Interviewer: The target is the ribonuclease P protein component: MLPTENRLRRRQDFAAAVKRGRRAGRPLLVVHLQREAVPEAGSDRNSDSRPHVAEGLPPARAGFVVSKAVGPAVVRNAVKRRLRHLVGERLSRLPAGSLIVVRALPAAATAPYPDLAHDLDAALRRVLRSEPAGGAPTGTGR

The starting binder is: PPAKYEGLSPEELVREAEKEMNRRFDNYDALEAAGDESGSSIAIDAFKIAFFDNYDAELDLAARQQ

Backbone model:
Amino acid sequence: MLPTENRLRRRQDFAAAVKRGRRAGRPLLVVHLQREAVPEAGSDRNSDSRPHVAEGLPPARAGFVVSKAVGPAVVRNAVKRRLRHLVGERLSRLPAGSLIVVRALPAAATAPYPDLAHDLDAALRRVLRSEPAGGAPTGTGR
Amino acid sequence: PPAKYEGLSPEELVREAEKEMNRRFDNYDALEAAGDESGSSIAIDAFKIAFFDNYDAELDLAARQQ
Repeated sequence: MLPTENRLRRRQDFAAAVKRGRRAGRPLLVVHLQREAVPEAGSDRNSDSRPHVAEGLPPARAGFVVSKAVGPAVVRNAVKRRLRHLVGERLSRLPAGSLIVVRALPAAATAPYPDLAHDLDAALRRVLRSEPAGGAPTGTGR
Repeated sequence: PPAKYEGLSPEELVREAEKEMNRRFDNYDALEAAGDESGSSIAIDAFKIAFFDNYDAELDLAARQQ
């Protein structure tokens, strides 16, 4: 079970993670990760007039969605609980201020726990990469 | 697409799914403001489902326009 401060609960935070975050799709789940805001350019500039919003970035916050295609409510709740536990064990790997959304896919209904963990770790590796990987616009002559 | 949206054009589907997403969030927000943690916990799950219905609809519409 995640502590309250690690729960993603606001609509705009879900939207930011899903629409502006990096996405990594795996056979059992999809991860969306919005990294923390750019560090303030707050050395000597106007630091005395700026709020100290970076003094303690909020902890990483996670949200979980289990597709209706995964199964009946009992199955979906079990999958959600397993994903919540897996992400909870990995919170220290997430940058402070980050927003993560994990969506379970239909195959998660019957997947062994280690397979869920493997897919989560593979997806995390991809979204935590520091370089922009294929996030470039695809407007090639449009 | 979810059965409740059958018969809608792709553009109508996106708009109706967006309306449903907003309605579910407003319900969640009202329950939070009332201090109803049990109700808000259920309502946030309904919002999350509606959110991804809208997201999937938008993605499908974009794919059809390629």

Designer: All the structures and binding effects we discuss are computed predictions, not measurements.

Interviewer: The first variant is F25→Q, in the binder's first helix, where the phenylalanine rests against target R11. What happens?

Designer: It far outperforms the start in silico and becomes the working design. Q25 still lies against R11 and adds a hydrogen bond to it. Binder N22 loses its bond to that arginine, but binder Y28 and I44 now contact it and D29 forms a salt bridge with it. The gain may come from this whole rearrangement.

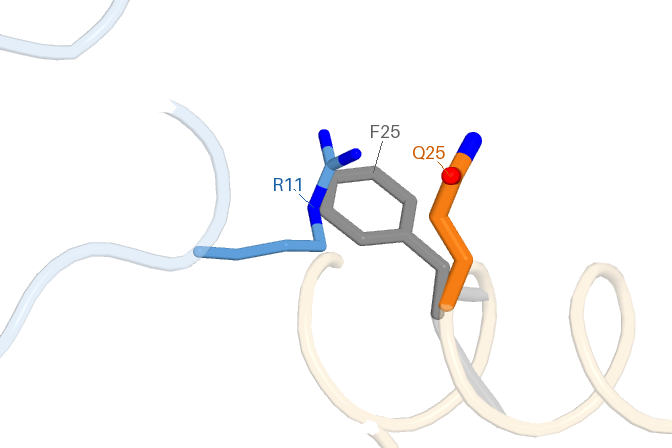
F25→Q beside target R11, with the old binder laid onto the new pose; the old side chain is gray, the new one orange and the target blue. In every panel, a dashed line is a polar contact in that particular model; the text follows the consensus of the predictions, so the two can differ.

Interviewer: In the second helix, F52 sits among target F14, V18, H32, V65, V101 and R103. What about F52→Q?

Designer: The calculation strongly disfavors it and finds no reliable placement for the binder. That patch is largely hydrophobic, so a polar amide is probably a poor substitute for the ring.

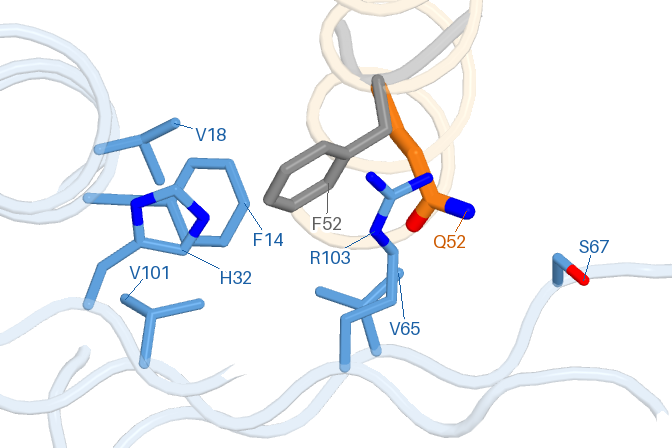
F52→Q laid onto the earlier pose, among target F14, V18, H32, V65, V101 and R103.

Interviewer: Its neighbor F51 covers target F14, A15, V18 and K19. How does F51→A fare?

Designer: It is predicted to bind much more weakly, and the binder's position becomes uncertain. Alanine's methyl group presumably leaves bare a stretch of target helix that the ring buries.

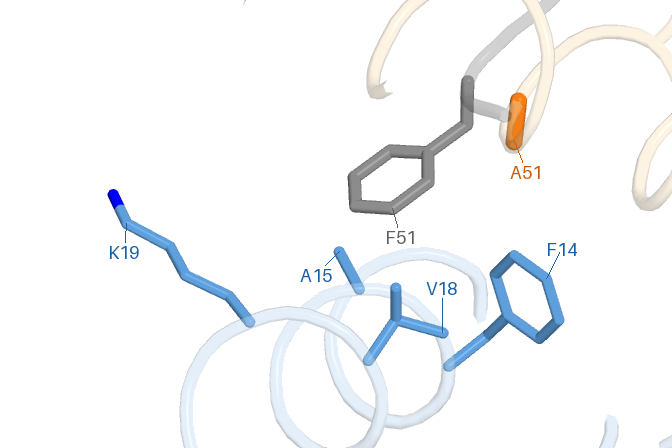
F51→A with target F14, A15, V18 and K19.

Interviewer: A33, in the first helix, has no consistent contact with the target. What does A33→I do?

Designer: It underperforms badly in silico, with no dependable bound arrangement. The contacts don't explain this, though a bulky, branched side chain might disturb the binder's own helix.

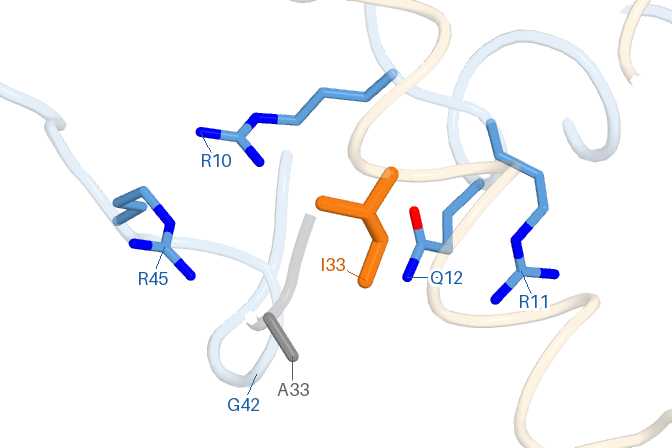
A33→I laid onto the earlier pose, with target R10, R11, Q12, G42 and R45.

Interviewer: K48, in the second helix, lies against target F14 and V65. Suppose the charge is reversed, with K48→E?

Designer: That is expected to hurt. E48 forms salt bridges with target R7 and K80, touches F14, G63 and F64, and bonds to the F64 backbone. But the binder shifts: its Q25 trades its hold on target R11 for backbone bonds to R9 and R11, and its Y28 leaves R11 as M21 arrives. The shift may cost more than the new bridges return.

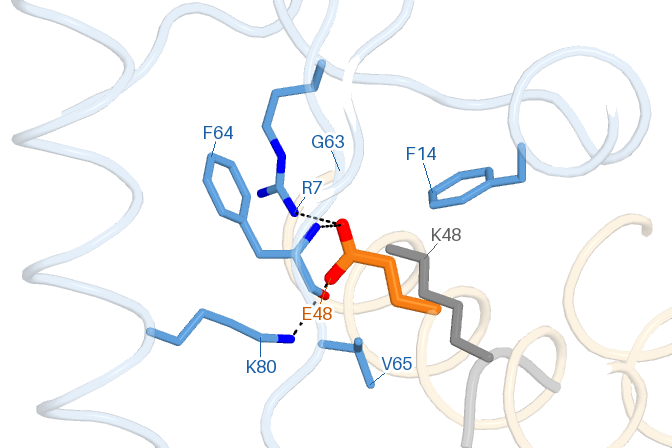
K48→E with target R7, F14, G63, F64, V65 and K80.

Interviewer: And Y28→E, where the first-helix tyrosine leans on target R11?

Designer: It is heavily disfavored by the calculation, and no trustworthy pose emerges. An acid near arginines sounds attractive, but the ring probably offers a broad packing surface that glutamate lacks.

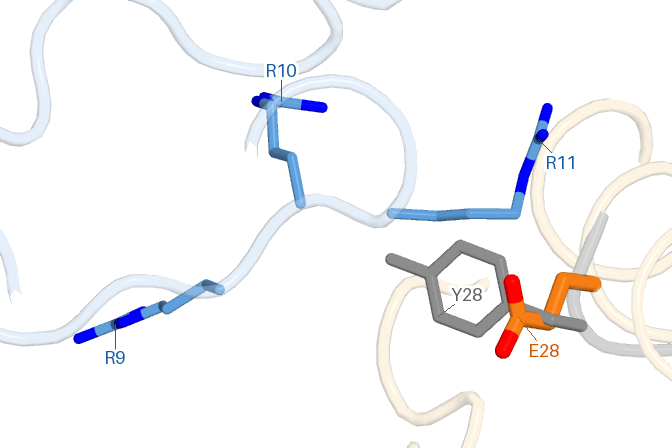
Y28→E laid onto the earlier pose, near target R9, R10 and R11.

Interviewer: Next come I44→E and F52→V together, both in the second helix. I44 touches target R11, and F52 fills the patch around target V18 and V65.

Designer: The pair is predicted to bind far more weakly. E44 only grazes target R9, while V52 keeps V65 and R103 but no longer reaches F14, V18, H32 or V101. Binder F47 also leaves F14. Lost hydrophobic packing is a likely cause, though neither swap can be blamed separately.

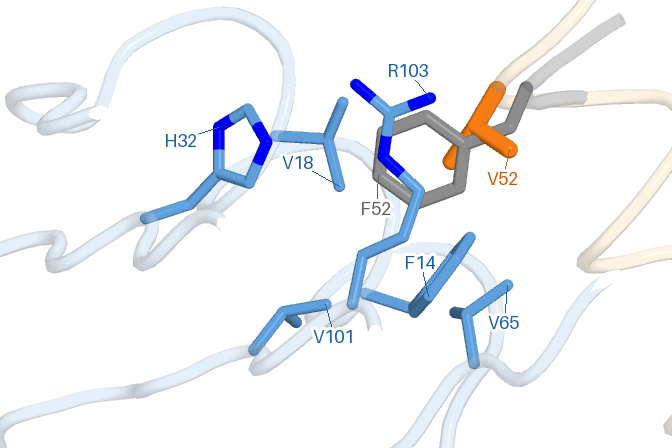
F52→V with target F14, V18, H32, V65, V101 and R103.

Interviewer: D29, in the first helix, has that salt bridge to target R11. What comes of D29→E?

Designer: It underperforms by a wide margin in silico. E29 finds no lasting partner, binder Y28 comes off R11, and binder F52 loses target H32. The charge is unchanged, so the extra length seems to fit this arrangement poorly.

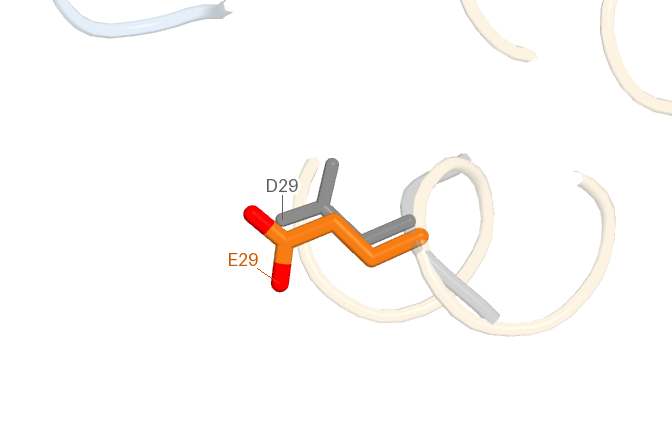
D29→E, with the old binder laid onto the new pose and no target residue close enough to draw.

Interviewer: What about S41→D with I44→W, in the second helix? S41 has no regular partner, and I44 rests on target R11.

Designer: The calculation strongly favors this variant, so both swaps join Q25 in the working design. D41 forms a salt bridge with target R9. W44 spreads across target L8, R9, R10, R11 and F14 and hydrogen-bonds to the L8 backbone. Binder Y28 and E32 also engage R9, and binder K48 bonds to the target's F64 backbone. The acid and the large ring plausibly secure the target loop together, but their shares can't be separated.

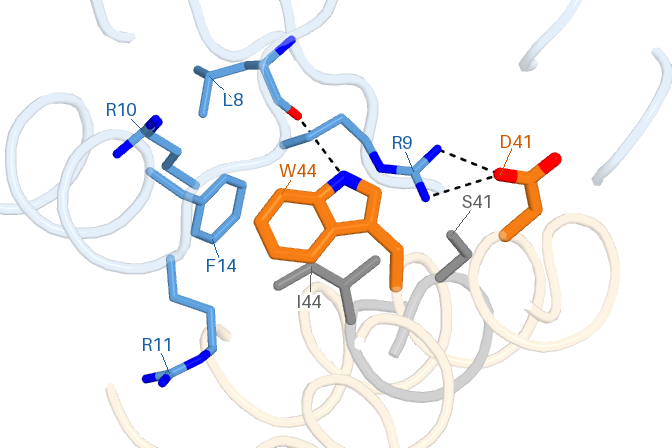
S41→D and I44→W with target L8, R9, R10, R11 and F14.

Interviewer: A helical turn along, F47 contacts target R11. How does F47→Q compare?

Designer: It is expected to hurt a great deal. Q47 hardly reaches R11. An aromatic face can lie along an arginine side chain, and flexible glutamine apparently can't supply that support here.

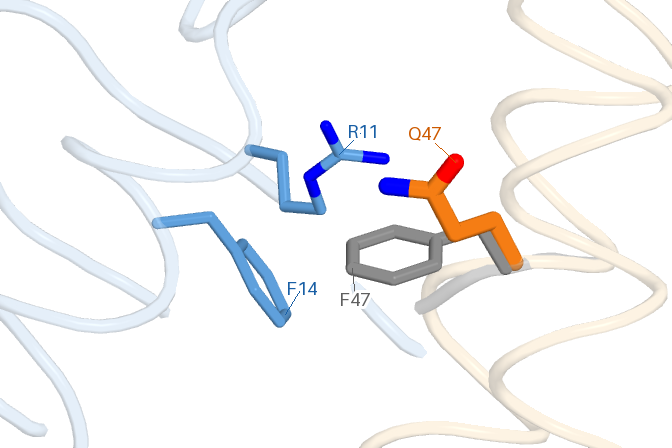
F47→Q with target R11 and F14.

Interviewer: Now take W44→Y with F52→Y. W44 spans target L8 through R11 and F14, while F52 meets target F14, V18, V65, V101 and R103.

Designer: Predicted binding is much weaker. Y44 keeps the L8 backbone bond and touches L8 and R9, but gives up R10, R11 and F14. Y52 retains its packing and adds a hydrogen bond to target H32. That points toward the smaller ring at 44, although a cost from the hydroxyl at 52 can't be excluded.

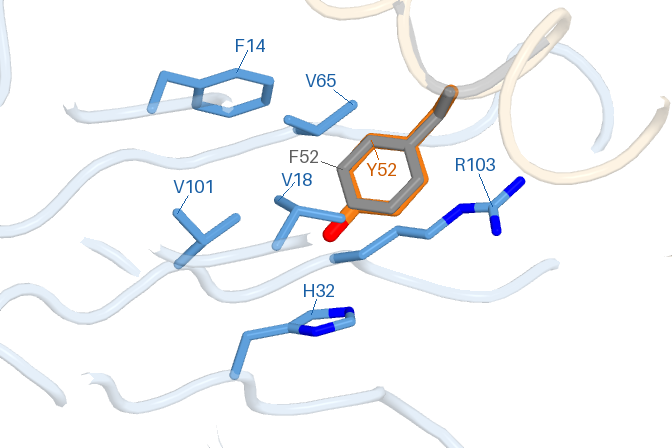
F52→Y with target F14, V18, H32, V65, V101 and R103.

Interviewer: Q25 both touches target R11 and hydrogen-bonds to it. What does Q25→W give?

Designer: The calculation sees little difference, so Q25 stays. W25 lies on R11 and binder N22 regains its bond there, while binder D29 and W44 lose their contacts with that arginine. The gains and losses seem to cancel.

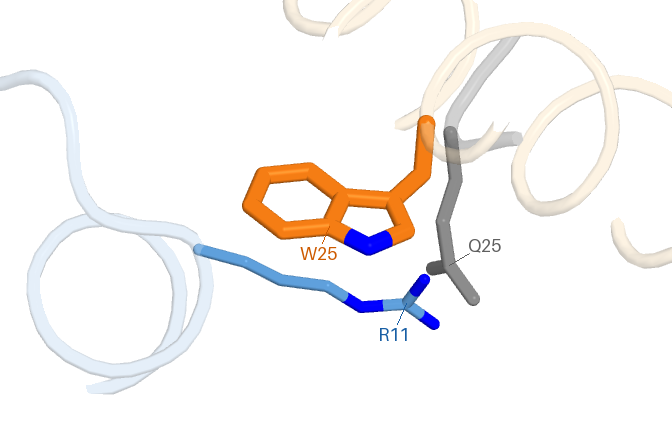
Q25→W beside target R11.

Interviewer: I49, in the second helix, sits against target S67. And I49→F?

Designer: It underperforms the working design in silico. F49 reaches target V65, V66, S67 and K68, so the contacts alone don't explain the loss. Touching more of the target need not mean fitting it better.

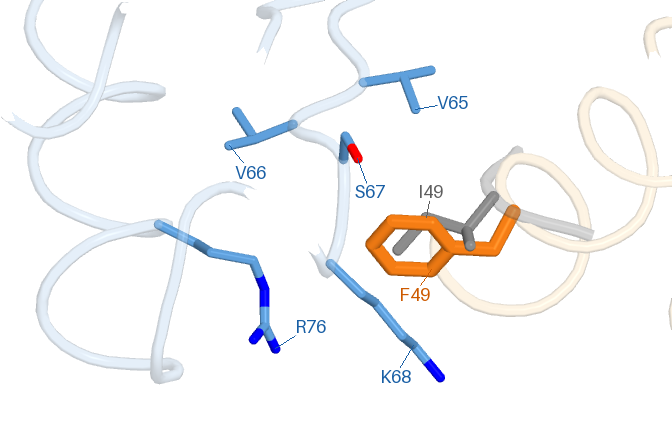
I49→F with target V65, V66, S67, K68 and R76.

Interviewer: D29→E comes up again, now with D41 and W44 present. D29 still pairs with target R11.

Designer: This time predicted binding is about unchanged, and D29 is kept. E29 again has no stable partner, but binder N22 picks up a bond to R11. Perhaps the salt bridge matters less once D41 and W44 hold the neighboring loop.

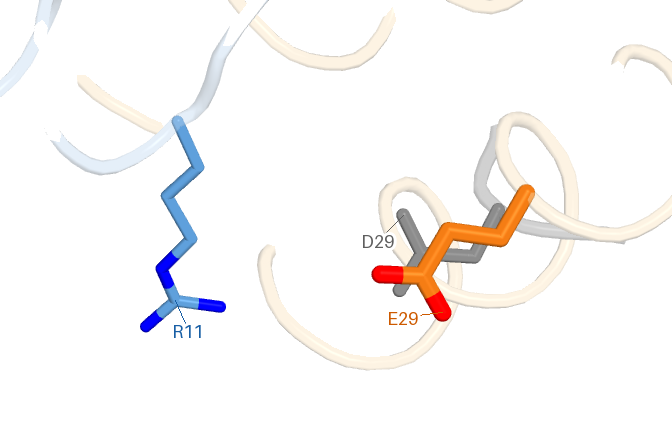
D29→E near target R11.

Interviewer: What of Q25→F, which exchanges the glutamine bonded to target R11 for the starting residue?

Designer: It is predicted to bind more tightly and becomes the working design. F25 rests on R11, binder N22 bonds to that arginine, and binder Y55 gains target H32, although D29 loses its salt bridge. The preference at 25 has reversed since D41 and W44 came in, which suggests that the best partner for R11 depends on what else surrounds it.

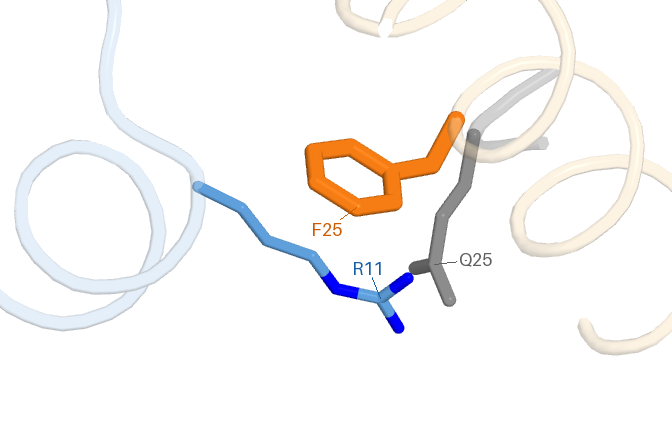
Q25→F beside target R11.

Interviewer: In this design K48 touches target F14 and V65 and bonds to the F64 backbone. How does K48→E do here?

Designer: The calculation disfavors it again. E48 keeps those contacts and adds a salt bridge to target K80, but binder Y28, E32 and S40 lose polar contacts with target R9. In both settings, the acid seems to gain locally while unsettling the hold around R9 or R11.

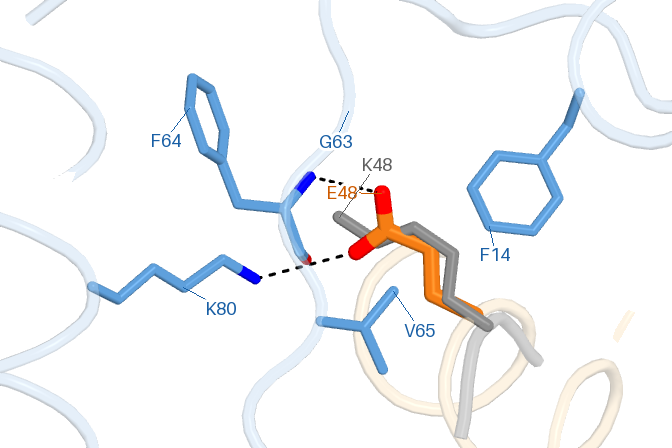
K48→E with target F14, G63, F64, V65 and K80.

Interviewer: Y28 now hydrogen-bonds to target R9, including its backbone. What happens with Y28→F?

Designer: It comes out roughly level in silico, and Y28 remains. F28 can't make those bonds but settles against R9. Given the earlier result with glutamate, the ring probably matters more than the hydroxyl.

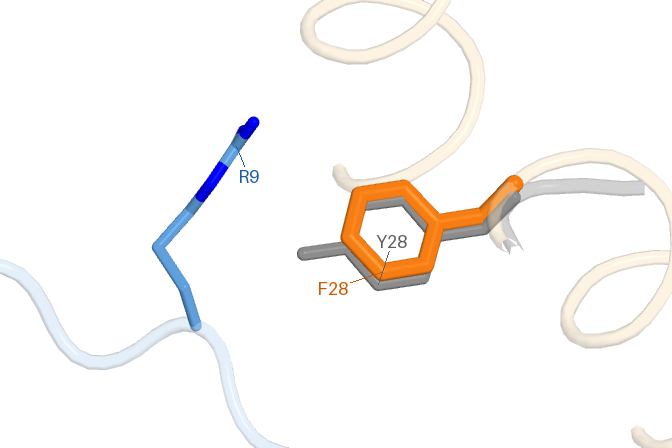
Y28→F beside target R9.

Interviewer: And W44→Y alone? The tryptophan covers target L8 through R11 and F14, and bonds to the L8 backbone.

Designer: That is expected to hurt severely. Y44 touches only target R9, bonding to its backbone, while binder Y28 and S40 each lose hydrogen bonding to R9. This time the swap is isolated, and it suggests that tryptophan's breadth is needed to span the loop.

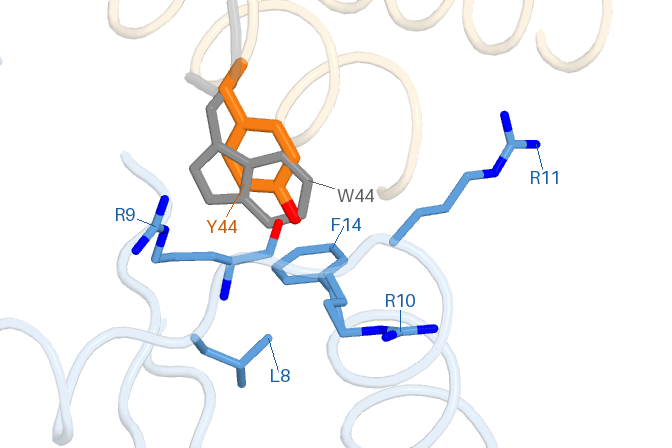
W44→Y with target L8, R9, R10, R11 and F14.

Interviewer: Which design ranks highest overall?

Designer: The one carrying S41→D and I44→W, with position 25 back at phenylalanine. It far outperforms the start in silico, and its interface is predicted with confidence. Its sequence is: PPAKYEGLSPEELVREAEKEMNRRFDNYDALEAAGDESGSDIAWDAFKIAFFDNYDAELDLAARQQ

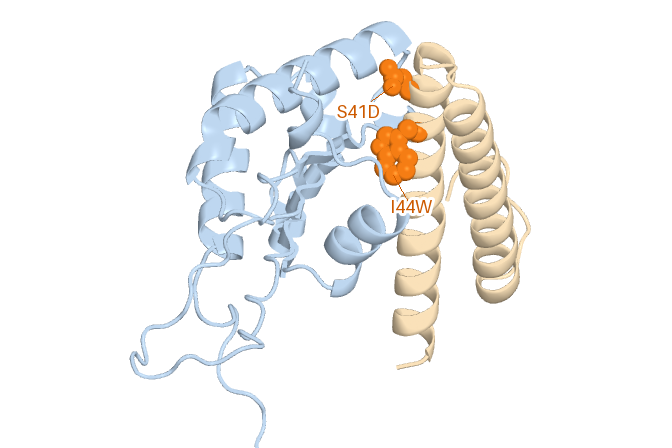
The whole final complex, with the target pale blue, the binder pale orange and the side chains that differ from the start as orange spheres.

Interviewer: So what does this target want from a binder?

Designer: The predictions favor aromatic side chains over two areas. At the target's arginine-rich stretch from L8 to R11, they favor tryptophan at binder position 44, phenylalanine at 47 and a ring at 28. With D41 and W44 present, phenylalanine is preferred at 25. On the hydrophobic surface around target F14, V18 and V65, they favor phenylalanines at 51 and 52, with binder Y55 alongside.

Around these rings, the best model pairs acids with the target's positive charges: binder E32 and D41 with R9, D45 with K80, D56 with R103 and E58 with K19, though no variant tests those pairs singly. Adding acid is no general recipe, since lysine is favored over glutamate at 48. The predictions also argue against extra bulk at 33 or 49, and strongly against shrinking the central rings or trading them for flexible polar side chains.